The binder, an antibody Fv, covers a surface of a 2'-5' RNA ligase family protein from Candidatus Saccharibacteria that spans the N-terminal loop, neighbouring strands and a helix bearing both acidic and basic side chains. All structures and binding effects described here are computed and await experimental testing.

Target sequence: MSIIPQDNRITSFVIDRTYDYIMYDMTDLVRAMDFPRQAAGLSLKDDEFHLSLFAVREEYGLDEAAYRRLEQVSCQAGAAMTTEPELTGDFLKLTDDVTGRETIIALARWSELETWRDAIRKLIPRAEFIIPHITLYTNQKGALGYSDRHRDRVRVLDDAVMMTLRNISLRSKS

Starting binder: VH: EVQLQQSGPELVQPGASVKISCKTSGYTFIGNEIHWVKQSHGKSLEWIGGIDYQNGKTSYKQSFKDKATLTVDKSSSTAYMELNSLTSEDSAVYYCATKRKRYWGQGTLVTVSA VL: DILLTQSPAILSVSPGERVSFSCRASQSVIKFLHWFQQRINGSPRLLIEYASYSASGIPSRFSGSGSGTDFTLTINSVESEDIADYYCQQGFNLPLTFGSGTKLEIK

This is the structural model for those sequences.
Amino acid sequence: MSIIPQDNRITSFVIDRTYDYIMYDMTDLVRAMDFPRQAAGLSLKDDEFHLSLFAVREEYGLDEAAYRRLEQVSCQAGAAMTTEPELTGDFLKLTDDVTGRETIIALARWSELETWRDAIRKLIPRAEFIIPHITLYTNQKGALGYSDRHRDRVRVLDDAVMMTLRNISLRSKS
Amino acid sequence: EVQLQQSGPELVQPGASVKISCKTSGYTFIGNEIHWVKQSHGKSLEWIGGIDYQNGKTSYKQSFKDKATLTVDKSSSTAYMELNSLTSEDSAVYYCATKRKRYWGQGTLVTVSA
Amino acid sequence: DILLTQSPAILSVSPGERVSFSCRASQSVIKFLHWFQQRINGSPRLLIEYASYSASGIPSRFSGSGSGTDFTLTINSVESEDIADYYCQQGFNLPLTFGSGTKLEIK
């Protein structure tokens, strides 16, 4: 039985013009799993959970018309997808030593995501994509990006904490 | 801060149509959907439907599918609900709300009088 | 459609009392059950989402519990400003549905 409500499928891709991200709403999935409010000294986010799919970088040089095409292309490609993202059961602790920001992220996979990415690449051939993940826990508002550029942010997550979170994320598959 | 501002009250005759607006302001990361809810006097809330603010995709409760039409104008950040072929049963307060209903408009009273 | 049955229709309590509102779904909605307050002449206000998660800015005296078909909203010490109608709403299946409401009165 699906644990994801049908009404969340009206709009799942959100373009955040303040932060220039394309995101997918994961709040229903994460809330259904009922993660603990605290883990490893960090607090569970209290408002929303999302999968970051694409960061619009200044180096892409998009004007307003190109930005509108990006919105259209991403929504059209998203509407063709028939599956949902899944948590892999892997969790990482990320730290930015300069700001002191710490997060715990859940890794995700989405089998149709590469087709979506191909549609973006036709518009932006140099596009770099985010490693699919959901930020669950933080010590301060905001998140840390996680892509191939950010491998140095990874820190050791206590095995007991990791196993607890993994077991929770796998319960919905039984 | 997110705000939803609805158009003012409507007094109309049976058989007419009305178009209610819901202007959104402020940033919201999640909640690019606008949902519409009916509340008849002294009664509970009834979901009419929802619309994706960015691409215009809609979903309706079946009983409202021939009664209500939801649209969006992205350039003005305004969602609309048109109610057609009004009868006295359509007299109600109509609300717009964001996806998870953290933000609601102030309501629009529609009165259909013979 | 998922029917939400709220009971009782009216609660009449004294200030400072603990009060509980019941919402029962005709089929499981897992944790996709949300609670709203509506004061006279006001818009609905989200109190609790996903059965037990308080919305931003909601006083700590409000709490929610339950899963599946049986859900409870609790005010642990009622205040005069809590005079309102209270509604549950399920977000699991379309169409979204609301309960018939419980009116809270303060003696």

Binder residues are labelled HC (heavy chain) or LC (light chain), and unlabelled residues belong to the target. Numbering runs sequentially along each chain. Each variant is built on and compared with the template, the best design so far.

## Variant 1

Summary for HC p.Phe29Arg with LC p.Leu94Glu: a large predicted setback. The variant cannot be placed reliably on the target. In the template, HC Phe29 rests against Val14, Asp16, Met23, Glu48 and His50, and LC Leu94 against Asp7. Arginine brings charge into a partly hydrophobic site and glutamate would face another carboxylate, so either could be responsible.

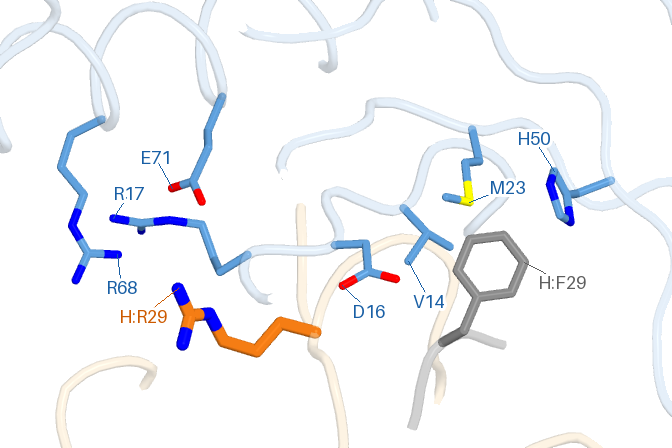
HC p.Phe29Arg is overlaid on the template pose near Val14, Met23 and His50, with the old side chain gray, the new one orange and target residues blue. In every panel, a dashed line is a polar contact in that particular model; the text counts only contacts that most of the models share.

## Variant 2

In terms of predicted binding, HC p.Asn55Ile and p.Ser59Asn with LC p.Lys31Gln and p.Tyr50Phe are a long step backward. The pose becomes uncertain. Glutamine cannot reproduce the LC Lys31 salt bridge to Asp34, and phenylalanine lacks the hydroxyl with which LC Tyr50 can hydrogen-bond to Asp28. HC Ser59 touches Ile10 in the template, while HC Asn55 has no stable partner. The individual effects are unresolved.

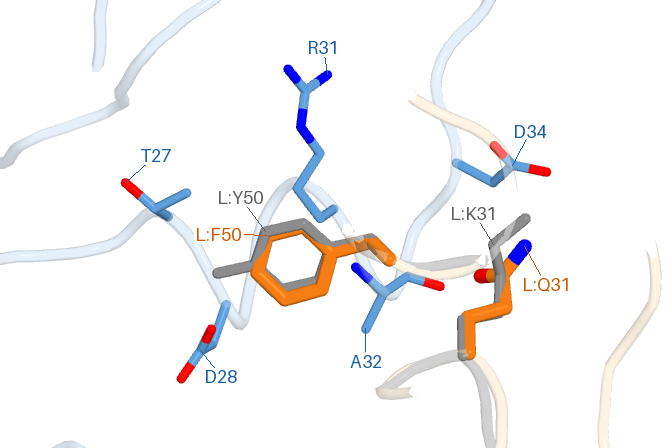
LC p.Tyr50Phe and p.Lys31Gln are overlaid on the template pose beside Asp28, Arg31 and Asp34.

## Variant 3

Under HC p.Asn32Asp and p.Arg102Gly with LC p.Tyr50Lys and p.Tyr53Arg, predicted affinity falls steeply. No dependable complex emerges. The original HC residues only graze the target, but both LC tyrosines lie against Arg31, and LC Tyr53 also meets Arg37 and hydrogen-bonds to Asp34. Replacing these rings with cations may cost packing and add repulsion.

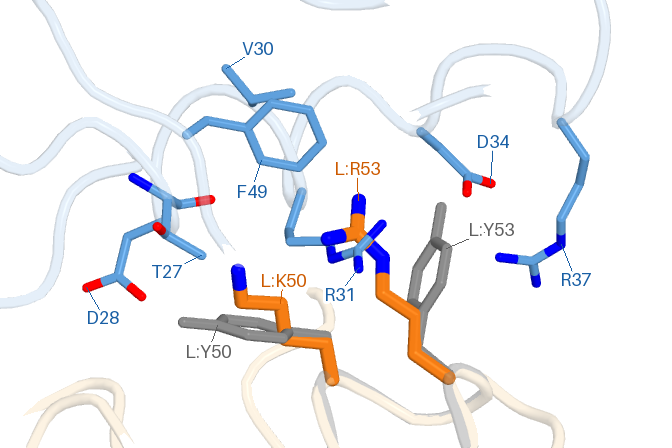
LC p.Tyr50Lys and p.Tyr53Arg are overlaid on the template pose near Asp28, Arg31 and Arg37.

## Variant 4

Summary for HC p.Phe29Ser with LC p.Tyr50Gly: a major predicted setback. The binding mode is unresolved. Both substitutions remove an aromatic ring, probably leaving gaps over Val14 and Met23 on the strands and over Thr27, Asp28 and Arg31 on the helix.

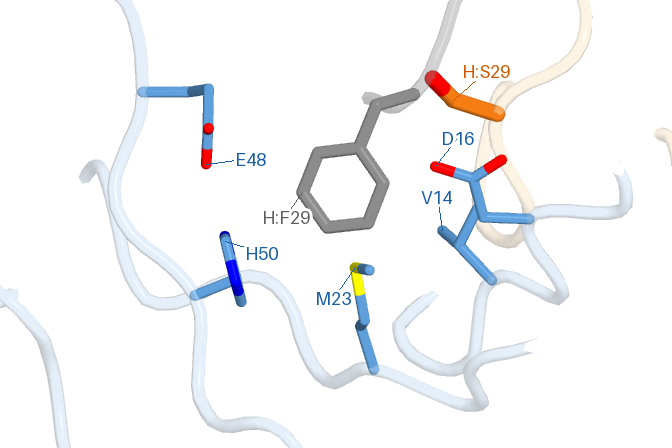
HC p.Phe29Ser is overlaid on the template pose near Val14, Met23 and His50.

## Variant 5

For modelled binding, HC p.Lys99Leu with LC p.Tyr50Glu is a large step backward. The variant finds no trustworthy placement. Leucine cannot keep the HC Lys99 salt bridge to Asp25, and glutamate exchanges the LC Tyr50 hydrogen bond to Asp28 for likely repulsion.

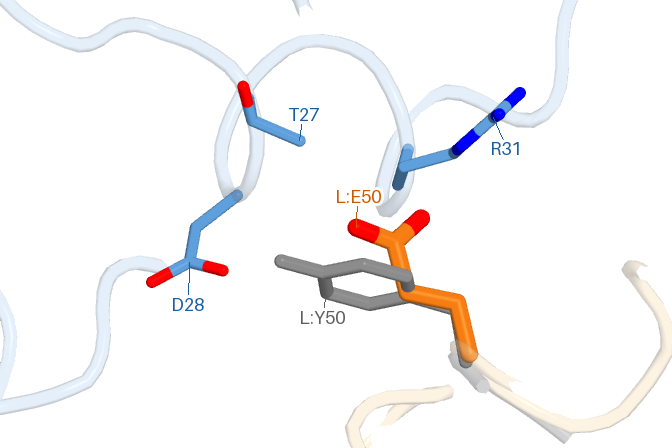
LC p.Tyr50Glu is overlaid on the template pose beside Thr27, Asp28 and Arg31.

## Variant 6

Under HC p.Asp52Asn with LC p.Phe92Tyr, predicted affinity rises. Both original residues only skim the N-terminal loop. HC Asn52 now lies against Ile10 and hydrogen-bonds to its backbone, while LC Tyr92 rests on Pro5 and bonds to the backbones of Ser2 and Gln6. Each new side chain adds a hydrogen-bond donor, which plausibly suits the loop's exposed carbonyls. This variant becomes the template.

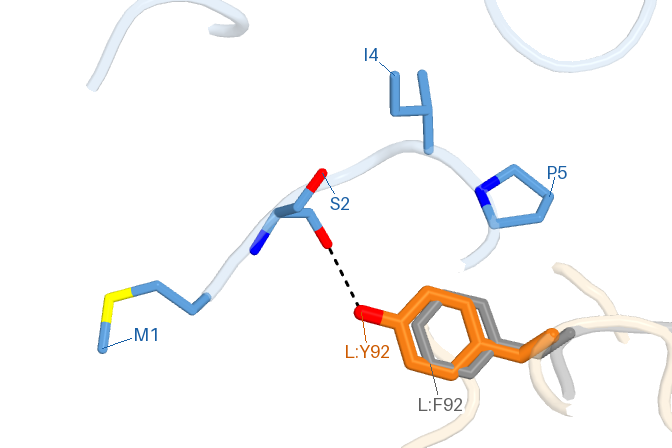
LC p.Phe92Tyr is shown with Met1, Ser2, Ile4 and Pro5.

## Variant 7

Summary for LC p.Glu49Asp with LC p.Tyr50Arg: a severe predicted setback. The pose is unreliable. Framework residue LC Glu49 has no lasting target contact, so suspicion falls on LC Tyr50. Arginine could pair with Asp28, but it gives up the ring and sets a positive charge beside Arg31.

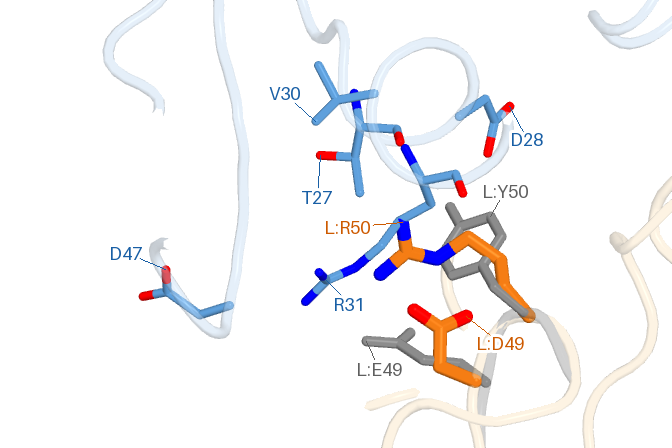
LC p.Tyr50Arg and p.Glu49Asp are overlaid on the template pose near Asp28, Arg31 and Asp47.

## Variant 8

In terms of predicted binding, HC p.Glu33Asn with HC p.Asn52Val is a step backward from the template. HC Glu33 touches Ile10 and hydrogen-bonds to the side chain and backbone of Thr11, whereas HC Asn33 bonds to the Ile10 backbone instead. HC Val52 still touches Ile10 but cannot bond as asparagine does. A new contact between LC Leu94 and Gln6 apparently fails to compensate.

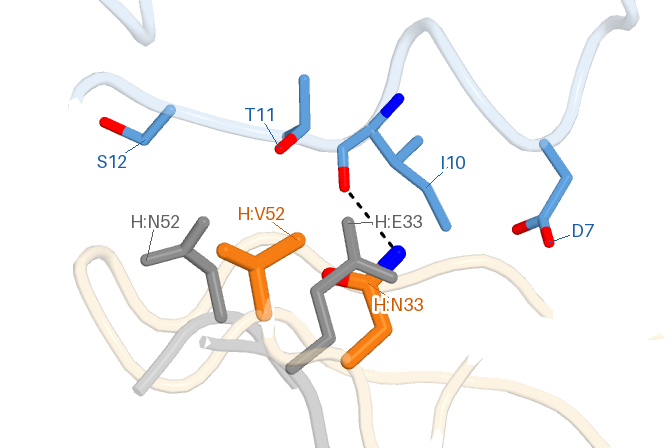
HC p.Asn52Val and p.Glu33Asn are shown with Ile10, Thr11 and Ser12.

## Variant 9

Under LC p.Asn93Arg, computed affinity moves upward. The asparagine brushes Gln6, and the arginine brushes both Gln6 and Asp7. A positive charge near Asp7 may help, although no salt bridge appears and such light contacts do not fully explain the gain. The substitution is carried forward.

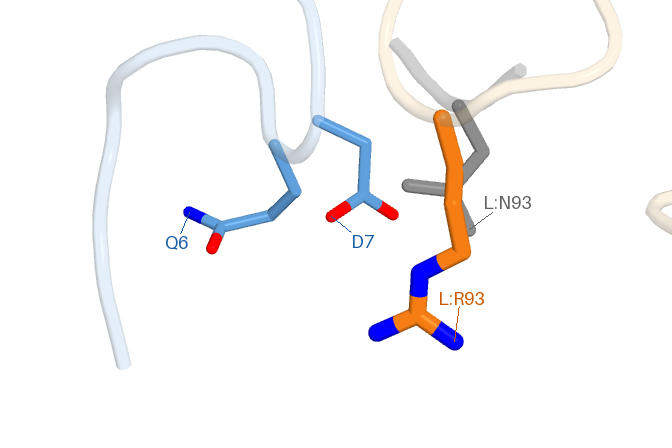
LC p.Asn93Arg is shown with Gln6 and Asp7.

## Variant 10

Summary for HC p.Tyr27Asn and p.Gln54Leu with LC p.Tyr53Lys and p.Leu94His: a large predicted setback. HC Asn27 loses the tyrosine's packing and hydrogen bond with Asp16. HC Leu54 trades a bond to the Ile15 backbone for contact with Val14, while LC His94 stays against Asp7. LC Lys53 gains an Asp34 salt bridge and a bond to the Met33 backbone but leaves Arg37. Elsewhere, LC Glu49 pairs with Arg31, while HC Arg102 abandons Asp47 and approaches the like-charged Arg31. The new salt bridges seem insufficient to offset the losses.

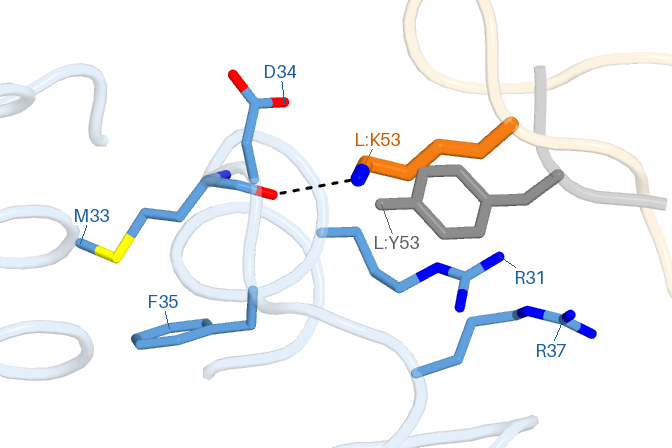
LC p.Tyr53Lys is shown with Arg31, Met33, Asp34 and Arg37.

## Variant 11

For expected binding, LC p.Lys31Tyr with LC p.Tyr92His is a long step backward. The complex cannot be modelled with confidence. Tyrosine removes the charge that pairs with Asp34, and the shorter histidine may not reach the Ser2 backbone or cover Pro5 as well.

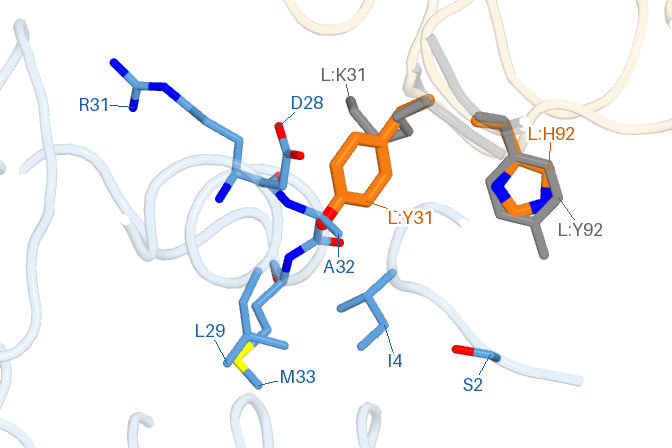
LC p.Tyr92His and p.Lys31Tyr are overlaid on the template pose near Ser2, Ile4 and Ala32.

## Variant 12

Under HC p.Asn52Leu, predicted affinity drops sharply. Leucine touches Ile10 and Thr11 but forfeits the bond to the Ile10 backbone. HC Phe29 gains contact with Asp25, yet HC Glu33 loses the Thr11 backbone, HC Arg102 loses Asp47 and LC Tyr92 loses Ser2. This isolated substitution suggests that the amide helps seat the loop, a role that neither leucine nor the earlier valine fills.

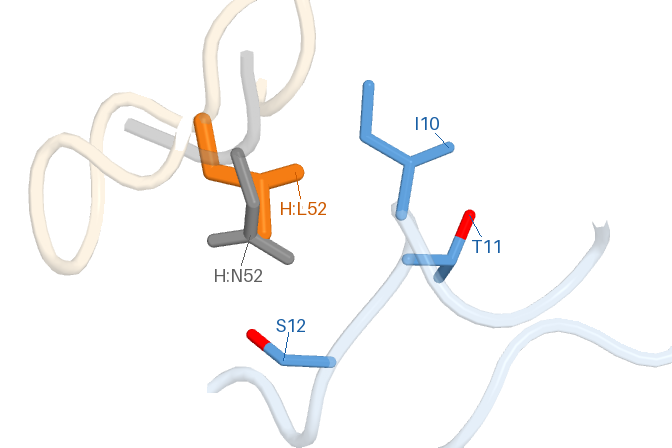
HC p.Asn52Leu is shown with Ile10, Thr11 and Ser12.

## Variant 13

Summary for HC p.Lys101Leu with LC p.Ile30Val: a predicted improvement. Neither residue at HC 101 holds a target contact, and LC Val30 only grazes Met1, Ser2 and Ile3, where isoleucine rests on Met1. These contacts do not explain the gain, which may be indirect. HC Phe29 now touches Asp25, and HC Arg100 forms a salt bridge with it, ceding the Asp47 backbone to HC Arg102. HC Ile30 loses Glu48, and HC Glu33 loses the Thr11 backbone. Both substitutions enter the template.

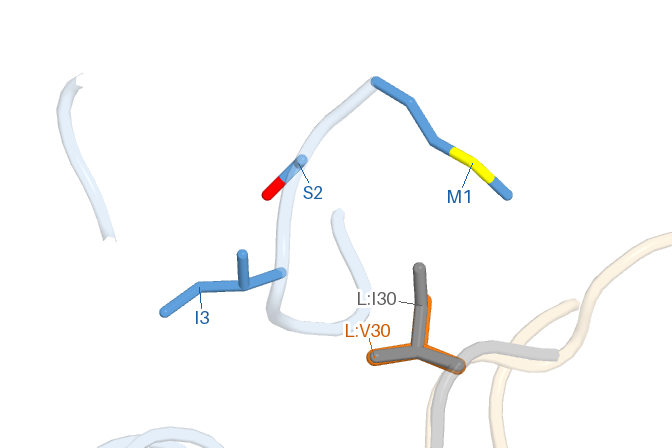
LC p.Ile30Val is shown with Met1, Ser2 and Ile3.

## Variant 14

In terms of predicted binding, HC p.Gly31Ile with LC p.Lys31Arg, p.Phe32Leu and p.Ser52Asp improves on the template. LC Asp52 forms a salt bridge and, through its own backbone, a hydrogen bond with Arg37, which serine scarcely reaches. LC Arg31 keeps the Asp34 salt bridge and adds packing. LC Leu32 retains Ile4, Asp28 and Ala32 but releases Ile3 and Pro5, while LC Val30 settles against Ile3 and Ala32. HC 31 makes no stable contact before or after. The LC Tyr53 bond to Asp34 and the LC Tyr92 bond to Ser2 lapse. Better charge pairing is a plausible cause, though no substitution is isolated. All four are retained.

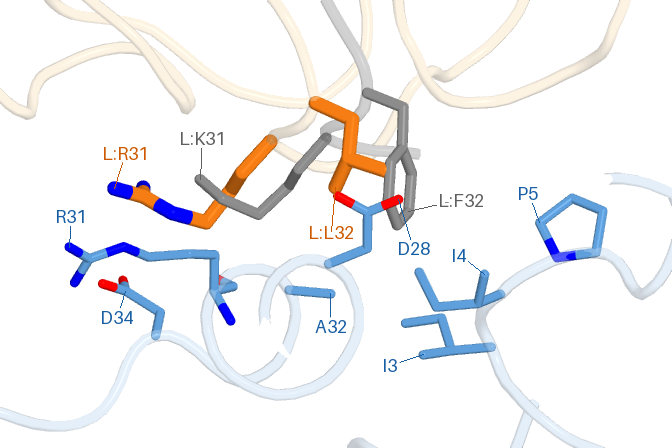
LC p.Phe32Leu and p.Lys31Arg are shown with Ile4, Asp28, Ala32 and Asp34.

## Final design and target preferences

Variant 14 is the best design overall, with a confidently modelled interface and predicted binding far better than at the start. It carries HC p.Gly31Ile, p.Asp52Asn and p.Lys101Leu, and LC p.Ile30Val, p.Lys31Arg, p.Phe32Leu, p.Ser52Asp, p.Phe92Tyr and p.Asn93Arg.

Final binder: VH: EVQLQQSGPELVQPGASVKISCKTSGYTFIINEIHWVKQSHGKSLEWIGGINYQNGKTSYKQSFKDKATLTVDKSSSTAYMELNSLTSEDSAVYYCATKRLRYWGQGTLVTVSA VL: DILLTQSPAILSVSPGERVSFSCRASQSVVRLLHWFQQRINGSPRLLIEYADYSASGIPSRFSGSGSGTDFTLTINSVESEDIADYYCQQGYRLPLTFGSGTKLEIK

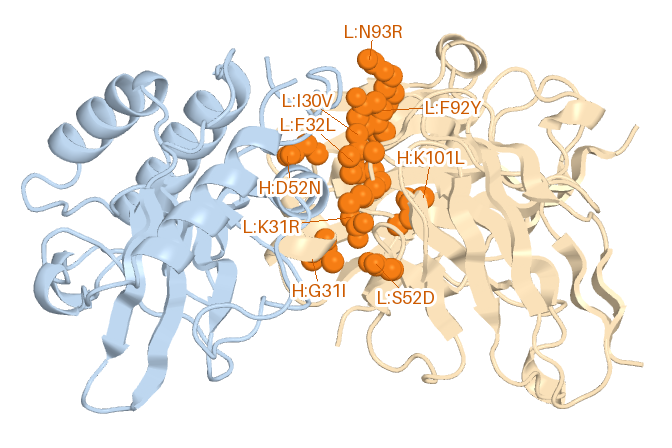
The final complex is shown with the target pale blue, the binder pale orange and side chains that differ from the start as orange spheres.

The predictions favor aromatic rings at HC 29, over Val14, Met23 and His50, and at LC 50 and LC 53, against Arg31. LC Tyr50 also bonds to Asp28, and every variant replacing it fares far worse, though always alongside other substitutions. Charged target residues appear best met by their opposites: HC Lys99 and HC Arg100 at Asp25, lysine or arginine at LC 31 for Asp34, and LC Asp52 at Arg37.

Along the N-terminal loop and adjoining strand, the models favor side chains that hydrogen-bond to backbone: HC Asn52 at Ile10, HC Gln54 at Ile15 and LC Tyr92 near Ser2 and Ile3. Arginine is preferred to asparagine at LC 93, near Asp7. The substitutions to avoid, on these predictions, are aliphatic residues at HC 52, small or charged replacements for the aromatic anchors, and uncharged residues in place of the partners of Asp25 and Asp34.